# A nanobody against a bacterial killer suppression protein

Target, killer suppression protein: MEVLFATRKLQRRLNSMAELRKAYGDPMARKIALRLQQMSAARHLGDLRNLPGRWHELTGDLQDCLACDLAGPYRLIFRPTEESPPRSAGGGLDWSAVDSVTVTDIDDYH

Starting nanobody, numbered sequentially along the chain: QVQLQESGGGLVQAGGSLRLSCAASGRTSSINNVGWFRQAPGKEREFVATVSWLGGIPVYADFVKGRFTLSRDNAKNMVYLQMNSLKPEDTAVYYCGAGPGILFSRSAEGYDYWGQGTQVTVSS

All structures, and all judgments of whether binding rose, fell or held, were computed rather than measured.

## Gly101His + Phe104Lys

Both substitutions lay in the binder's CDR3 loop. Gly101 had only grazed the target's Asn15, while Phe104 had packed against the target's Gln37, Ser40 and Ala41 and made a backbone hydrogen bond to Ser40. The pair was predicted to impair binding severely. The variant could not be placed reliably on the target. A charged lysine may have suited this uncharged helical patch poorly, but histidine's share in the loss was unknown.

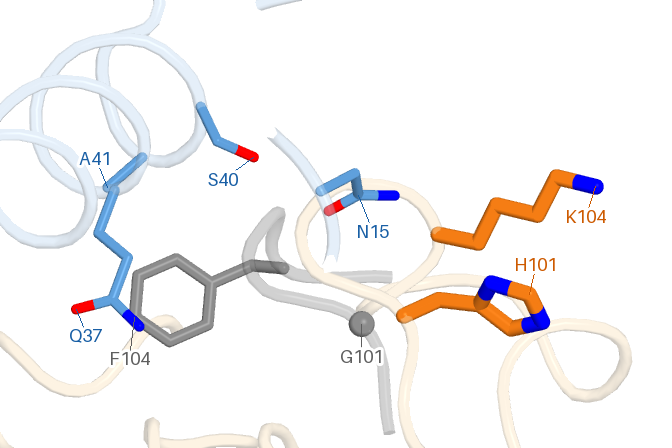
Gly101His + Phe104Lys laid onto the earlier pose near target Asn15, Gln37, Ser40 and Ala41, with old side chains gray, new ones orange and target residues blue. The close-ups each come from a single predicted structure, whose polar contacts are dashed; only those that persist from model to model count as bonds in the text.

## Gly99Ala + Phe104Ile

The binder's Gly99, also in CDR3, had no steady target contact, and Phe104 lay against the target's Gln37, Ser40 and Ala41. With these substitutions, the binder was predicted to hold the target much more firmly, and the variant became the current lead. Ile104 kept the packing on Gln37 and the backbone bond to Ser40, and the binder's Arg106 gained a hydrogen bond to the target's Ala41 backbone. Ala99 made no steady contact. A smaller hydrophobic residue may have seated the loop better, or alanine may have stiffened it.

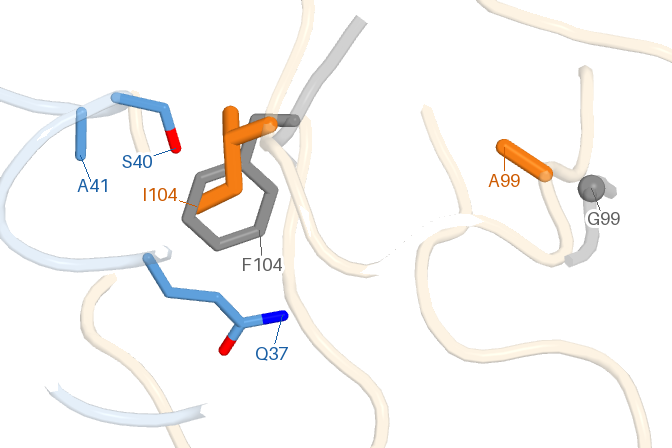
Gly99Ala + Phe104Ile with target Gln37, Ser40 and Ala41.

## Ile102Phe + Arg106Trp

In CDR3, Ile102 had nestled among the target's Asn15, Ser16, Met17, Leu20, Ala33 and Leu36, with backbone bonds to Asn15 and Gln37. The binder's Arg106 had bonded to the target backbone at Ser40 and Ala41. Predicted affinity for this variant went down sharply. Phe102 reached the target's Leu14 but lost Met17 and the Asn15 bond, Trp106 kept only the Ser40 bond, and the binder's Leu103 lost its hold on Asn15. The aromatic bulk may have pushed the loop out of register.

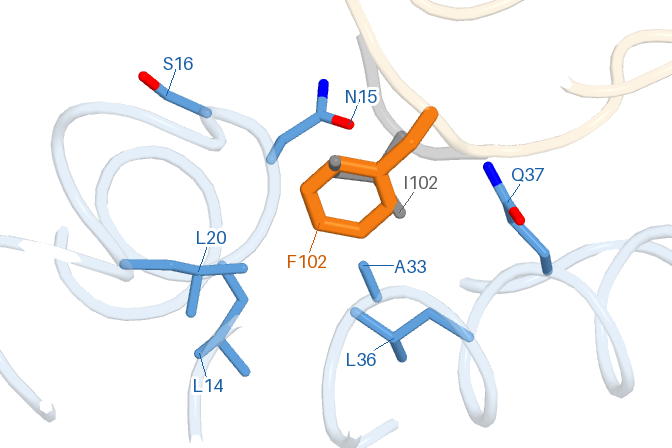
Ile102Phe with target Leu14, Asn15, Ser16, Leu20, Ala33, Leu36 and Gln37.

## Ser52Arg + Leu103Phe

Ser52, in CDR2, had formed a hydrogen bond to the target's Gln37. Leu103, in CDR3, had packed on the target's strand residues Val3 and Phe5 and helical Asn15, Leu36 and Ser40, with a backbone bond to Asn15. The pair pushed predicted binding far downward. No trustworthy pose emerged, so crowding by either enlarged side chain remained only a plausible explanation.

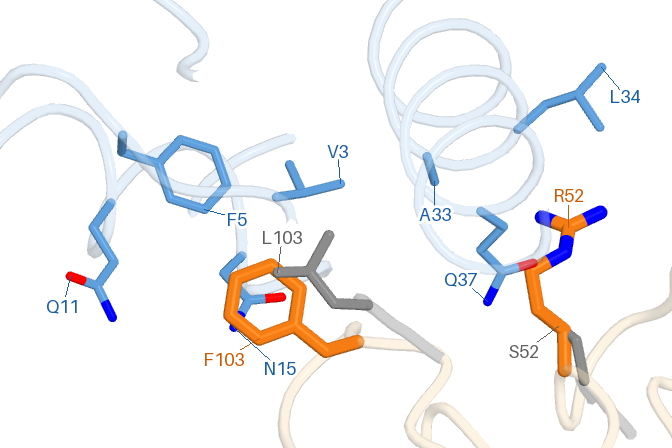
Ser52Arg + Leu103Phe laid onto the earlier pose near target Val3, Phe5, Asn15 and Gln37.

## Ser52Met + Leu103Ile

These substitutions replaced the binder's serine bonded to target Gln37 and its leucine in the hydrophobic patch around target Val3, Phe5 and Leu36. The computed result was poorer binding. Ile103 reproduced leucine's contacts, whereas Met52 lay against Gln37 without a hydrogen bond. Loss of the small polar side chain was therefore the likelier cause.

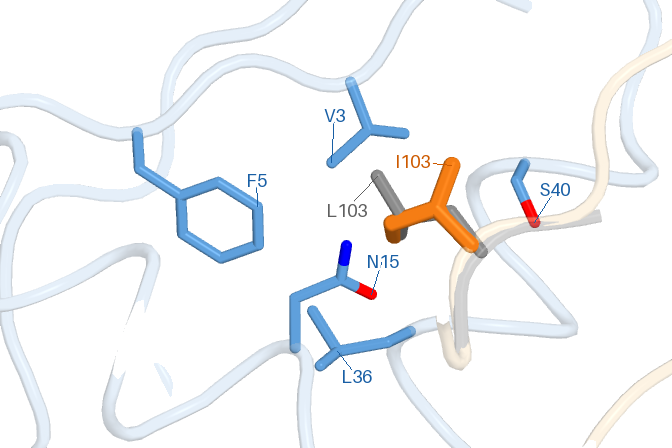
Leu103Ile with target Val3, Phe5, Asn15, Leu36 and Ser40.

## Trp53Thr + Gly101Ser

Trp53, in CDR2, had no steady target contact, and the binder's Gly101 only brushed the target's Asn15. So modified, the binder was predicted to bind more readily, and this variant became the current lead. Ser101 formed a hydrogen bond to Asn15, while Thr53 had no steady partner. The binder's Ile102 gained packing on target Gln37, though a few other packing contacts lapsed. The new bond may have helped, but so might removal of the bulky tryptophan.

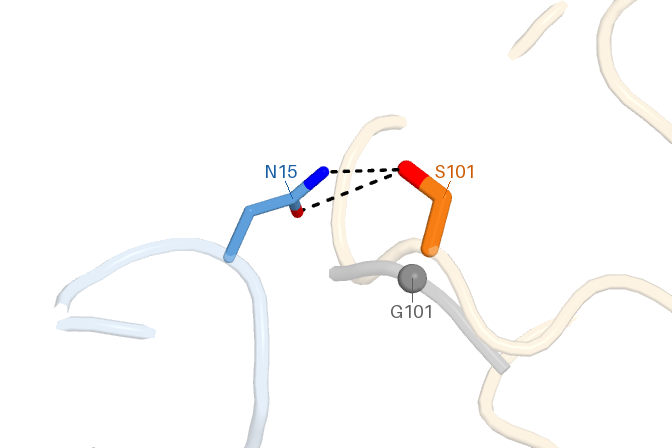
Gly101Ser with target Asn15.

## Leu103Gly + Ile104Val

The binder's Leu103 had covered the target's Val3, Phe5, Leu36 and Ser40, and Ile104 had rested on Gln37 and Ala41. Shortening both was expected to weaken binding greatly. Gly103 lost the packing and the backbone bond to target Asn15, and the binder's Ser101 also released Asn15. Val104 still bonded to Ser40 and packed on Ser40 and Ala41, which suggested that the emptied hydrophobic patch was the main cost.

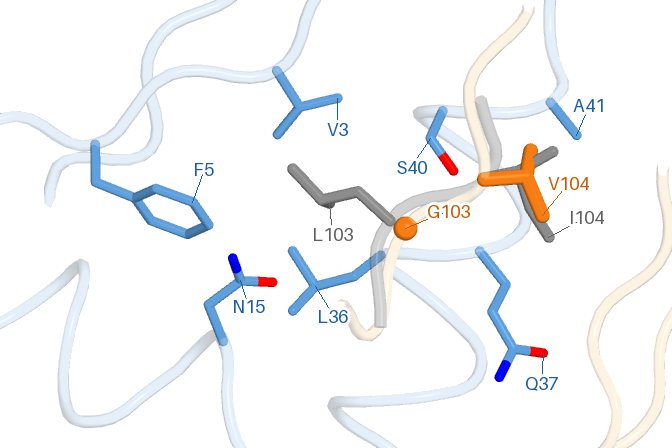
Leu103Gly + Ile104Val with target Val3, Phe5, Asn15, Leu36, Gln37, Ser40 and Ala41.

## Ser29Asp

Ser29, in CDR1, had made no steady contact with the target. With Ser29Asp, the modelled binder held the target about as firmly, and the current lead stood. Aspartate found no partner either, so its charge presumably stayed in solvent.

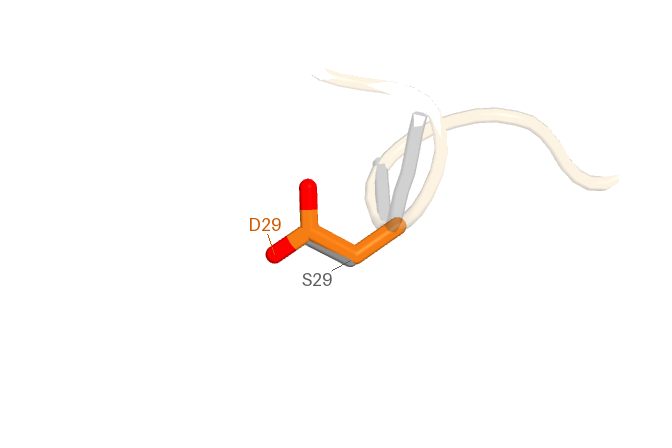
Ser29Asp, with no target residue close enough to be drawn.

## Ser52Arg + Leu103Val

The binder's Ser52 had bonded to the target's Gln37, and Leu103 had spanned the patch from target Val3 and Phe5 to Leu36 and Ser40. Predicted affinity fell steeply. The complex had no dependable pose. Both Arg52 variants had now behaved this way, with a larger or a smaller residue at 103, casting suspicion on the long, charged arginine without isolating it.

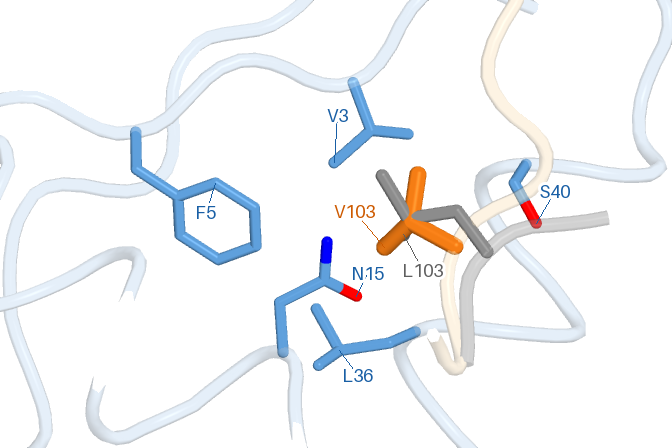
Leu103Val with target Val3, Phe5, Asn15, Leu36 and Ser40.

## Asn32Thr

Asn32, in CDR1, had lightly touched the target's Met17 and Gln37. Asn32Thr moved predicted binding downward. Thr32 only skimmed Gln37, the binder's Leu54 left Met17, and its Ser101 lost the bond to target Asn15, although Ile102 and Leu103 gained contacts. Asparagine may have supported the neighbouring loops, but these mixed changes gave no clear explanation.

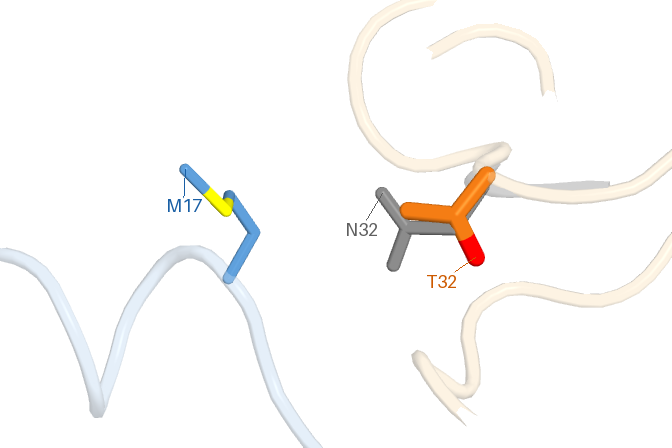
Asn32Thr with target Met17.

## Gly55Asp + Leu103Ile

Gly55, in CDR2, had just reached the target's Gln37, while the binder's Leu103 occupied the patch around target Val3, Phe5 and Leu36. On balance, predicted binding was unaffected, and neither substitution was kept. Asp55 packed on the target's Leu34, and Ile103 preserved leucine's contacts and added packing on Asn15. Isoleucine thus appeared acceptable at 103, unless the two effects cancelled.

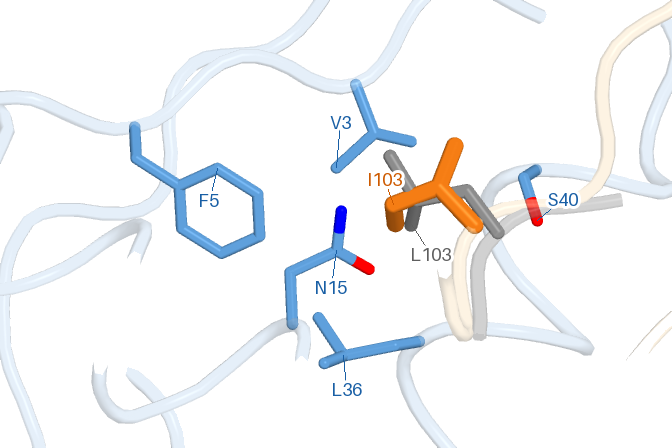
Leu103Ile with target Val3, Phe5, Asn15, Leu36 and Ser40.

## Ser101Ile

The binder's Ser101 had formed a hydrogen bond to the target's Asn15. Carrying Ser101Ile, the binder was expected to bind much as before, and serine stayed. Ile101 hardly touched Asn15, while the binder's CDR2 gained packing on target Ala33 and Gln37. The serine bond was apparently either of little value or compensated.

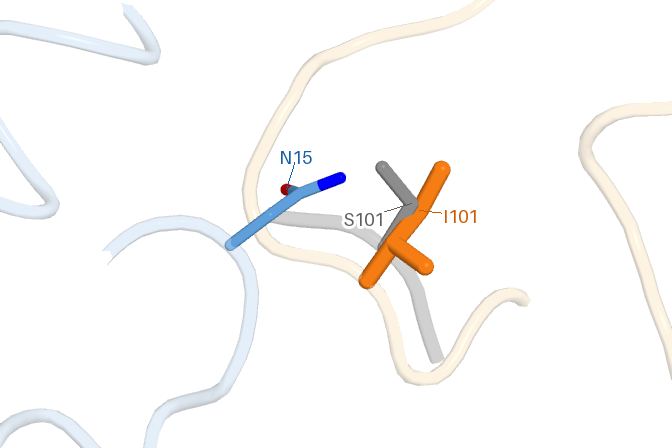
Ser101Ile with target Asn15.

## Gly55Thr

The binder's Gly55 had offered only a glancing contact with the target's Gln37. Gly55Thr was predicted to improve binding, and the variant became the current lead. Thr55 packed on the target's Leu34 and formed a hydrogen bond to Gln37. The binder's Asn33 also bonded to Gln37, and its Ile57 packed on target Gln37 and Gln38. Threonine's methyl and hydroxyl groups plausibly suited these adjacent nonpolar and polar partners, whereas aspartate had reached Leu34 without making the bond.

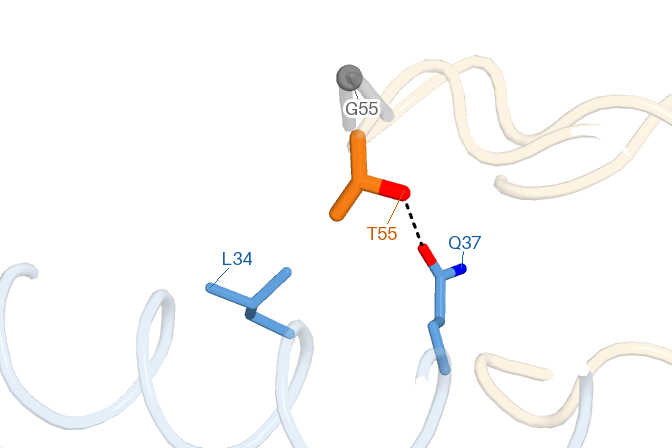
Gly55Thr with target Leu34 and Gln37.

## Ser52Phe

Ser52 was one of several binder residues now bonded to the target's Gln37. With Ser52Phe, the binder held the target far less firmly in the prediction. Phe52 packed on Gln37, but its own hydrogen bond was gone, as were those from the binder's Asn33 and Ile102 to Gln37 and from Ser101 to target Asn15. The ring seemingly disrupted a tight polar network, consistent with the losses in the methionine and arginine variants.

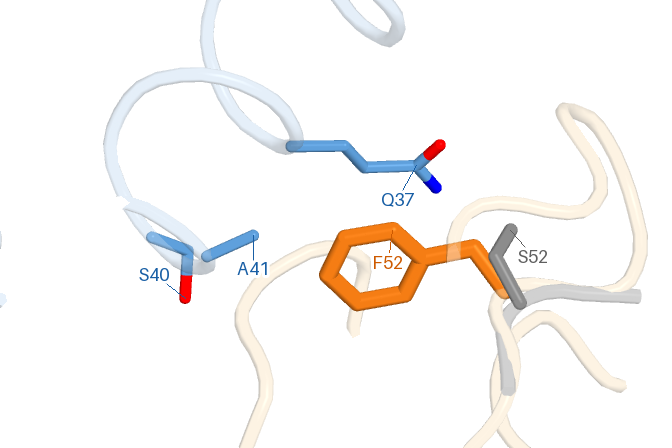
Ser52Phe with target Gln37, Ser40 and Ala41.

## Ser101Leu

In the current lead, the binder's Ser101 still bonded to the target's Asn15. Predicted affinity for the Ser101Leu variant stayed about the same, and it was not adopted. Leu101 packed on Asn15 and the binder's Ile102 gained a backbone-to-backbone bond with it, while Leu54 lost contact with target Met17. As with isoleucine, the hydroxyl seemed replaceable.

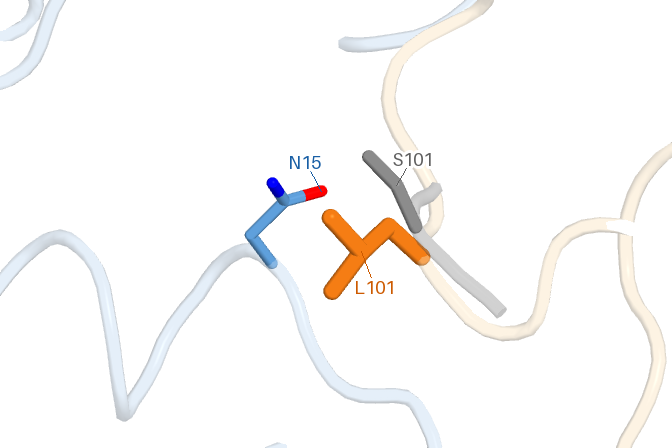
Ser101Leu with target Asn15.

## Ile102Leu + Leu103Gly

The binder's Ile102 had bridged the target's Asn15 to Met17 segment and the helix bearing Ala33, Leu36 and Gln37, with Leu103 alongside on target Val3, Phe5 and Leu36. The pair drove computed binding strongly downward. Leu102 lost its packing on that helix and its backbone bond to Asn15, and Gly103 merely brushed target Ser40. The missing side chain at 103 probably explained much of the loss, leaving Leu102's role uncertain.

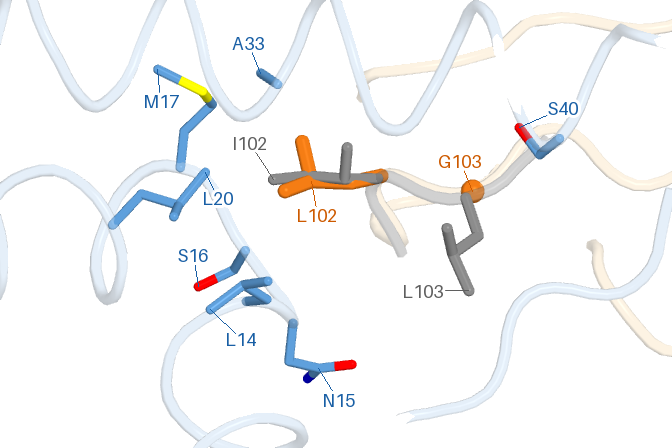
Ile102Leu + Leu103Gly with target Leu14, Asn15, Ser16, Met17, Leu20, Ala33 and Ser40.

## Asn33Tyr

Asn33, in CDR1, had formed a hydrogen bond to the target's Gln37. The predicted outcome was essentially unchanged binding, and asparagine was retained. Tyr33 made no steady contact, and the binder's Leu54, Ser101 and Ile102 each lost an interaction. The contacts did not explain why this cost so little.

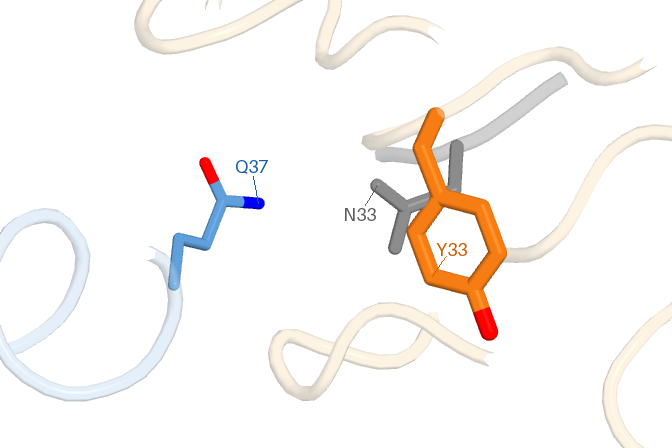
Asn33Tyr with target Gln37.

## Ile102Leu + Leu103Glu

The binder's Ile102 and Leu103 had together covered the target's Val3, Phe5, Met17, Ala33 and Leu36, and both made backbone bonds to Asn15. With these substitutions, the binder was predicted to bind far less readily. Both Asn15 bonds disappeared, Leu102 no longer packed on target Leu36 or Gln37, and Glu103 only grazed Ser40. Burying a carboxylate among hydrophobic residues is costly, which probably kept glutamate out of the patch.

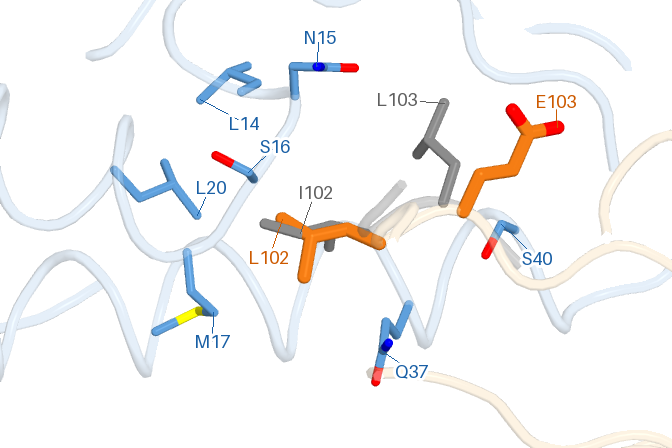
Ile102Leu + Leu103Glu with target Leu14, Asn15, Ser16, Met17, Leu20, Gln37 and Ser40.

## The final design

The best design combined Trp53Thr + Gly55Thr + Gly99Ala + Gly101Ser + Phe104Ile. It had a confidently modelled interface and was predicted to bind far better than the starting nanobody.

Final sequence: QVQLQESGGGLVQAGGSLRLSCAASGRTSSINNVGWFRQAPGKEREFVATVSTLTGIPVYADFVKGRFTLSRDNAKNMVYLQMNSLKPEDTAVYYCGAAPSILISRSAEGYDYWGQGTQVTVSS

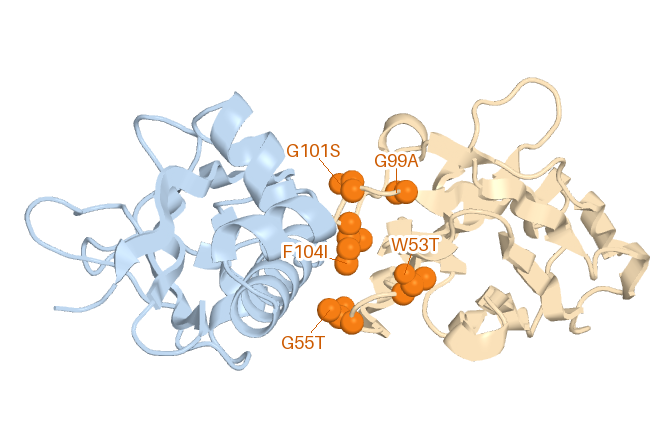
The final complex, with the target pale blue, the binder pale orange and side chains differing from the start as orange spheres.

## What this target wants from a binder

The predictions favored branched aliphatic side chains at binder positions 102 to 104. Ile102 fitted between the target's Met17, Ala33 and Leu36, while leucine, or apparently isoleucine, at 103 covered Val3, Phe5 and Leu36. Ile104, introduced with Ala99, lay on target Gln37. The backbone of this stretch bonded to the target's Asn15, Gln37 and Ser40, and the binder's Arg106 bonded to the target backbone at Ser40 and Ala41.

Around the target's Gln37, the predictions favored small hydroxyl-bearing binder residues: serine at 52 and threonine at 55, which also reached target Leu34. Asparagine was preferred to threonine at binder position 32, while 29, 33 and 101 tolerated the single substitutions tried.

The clearest thing to avoid was bulk at binder position 52. Variants with glycine or glutamate at 103, lysine at 104, or aromatic residues at 102 and 106 also had much weaker predicted binding, although each of these was tested only alongside another substitution.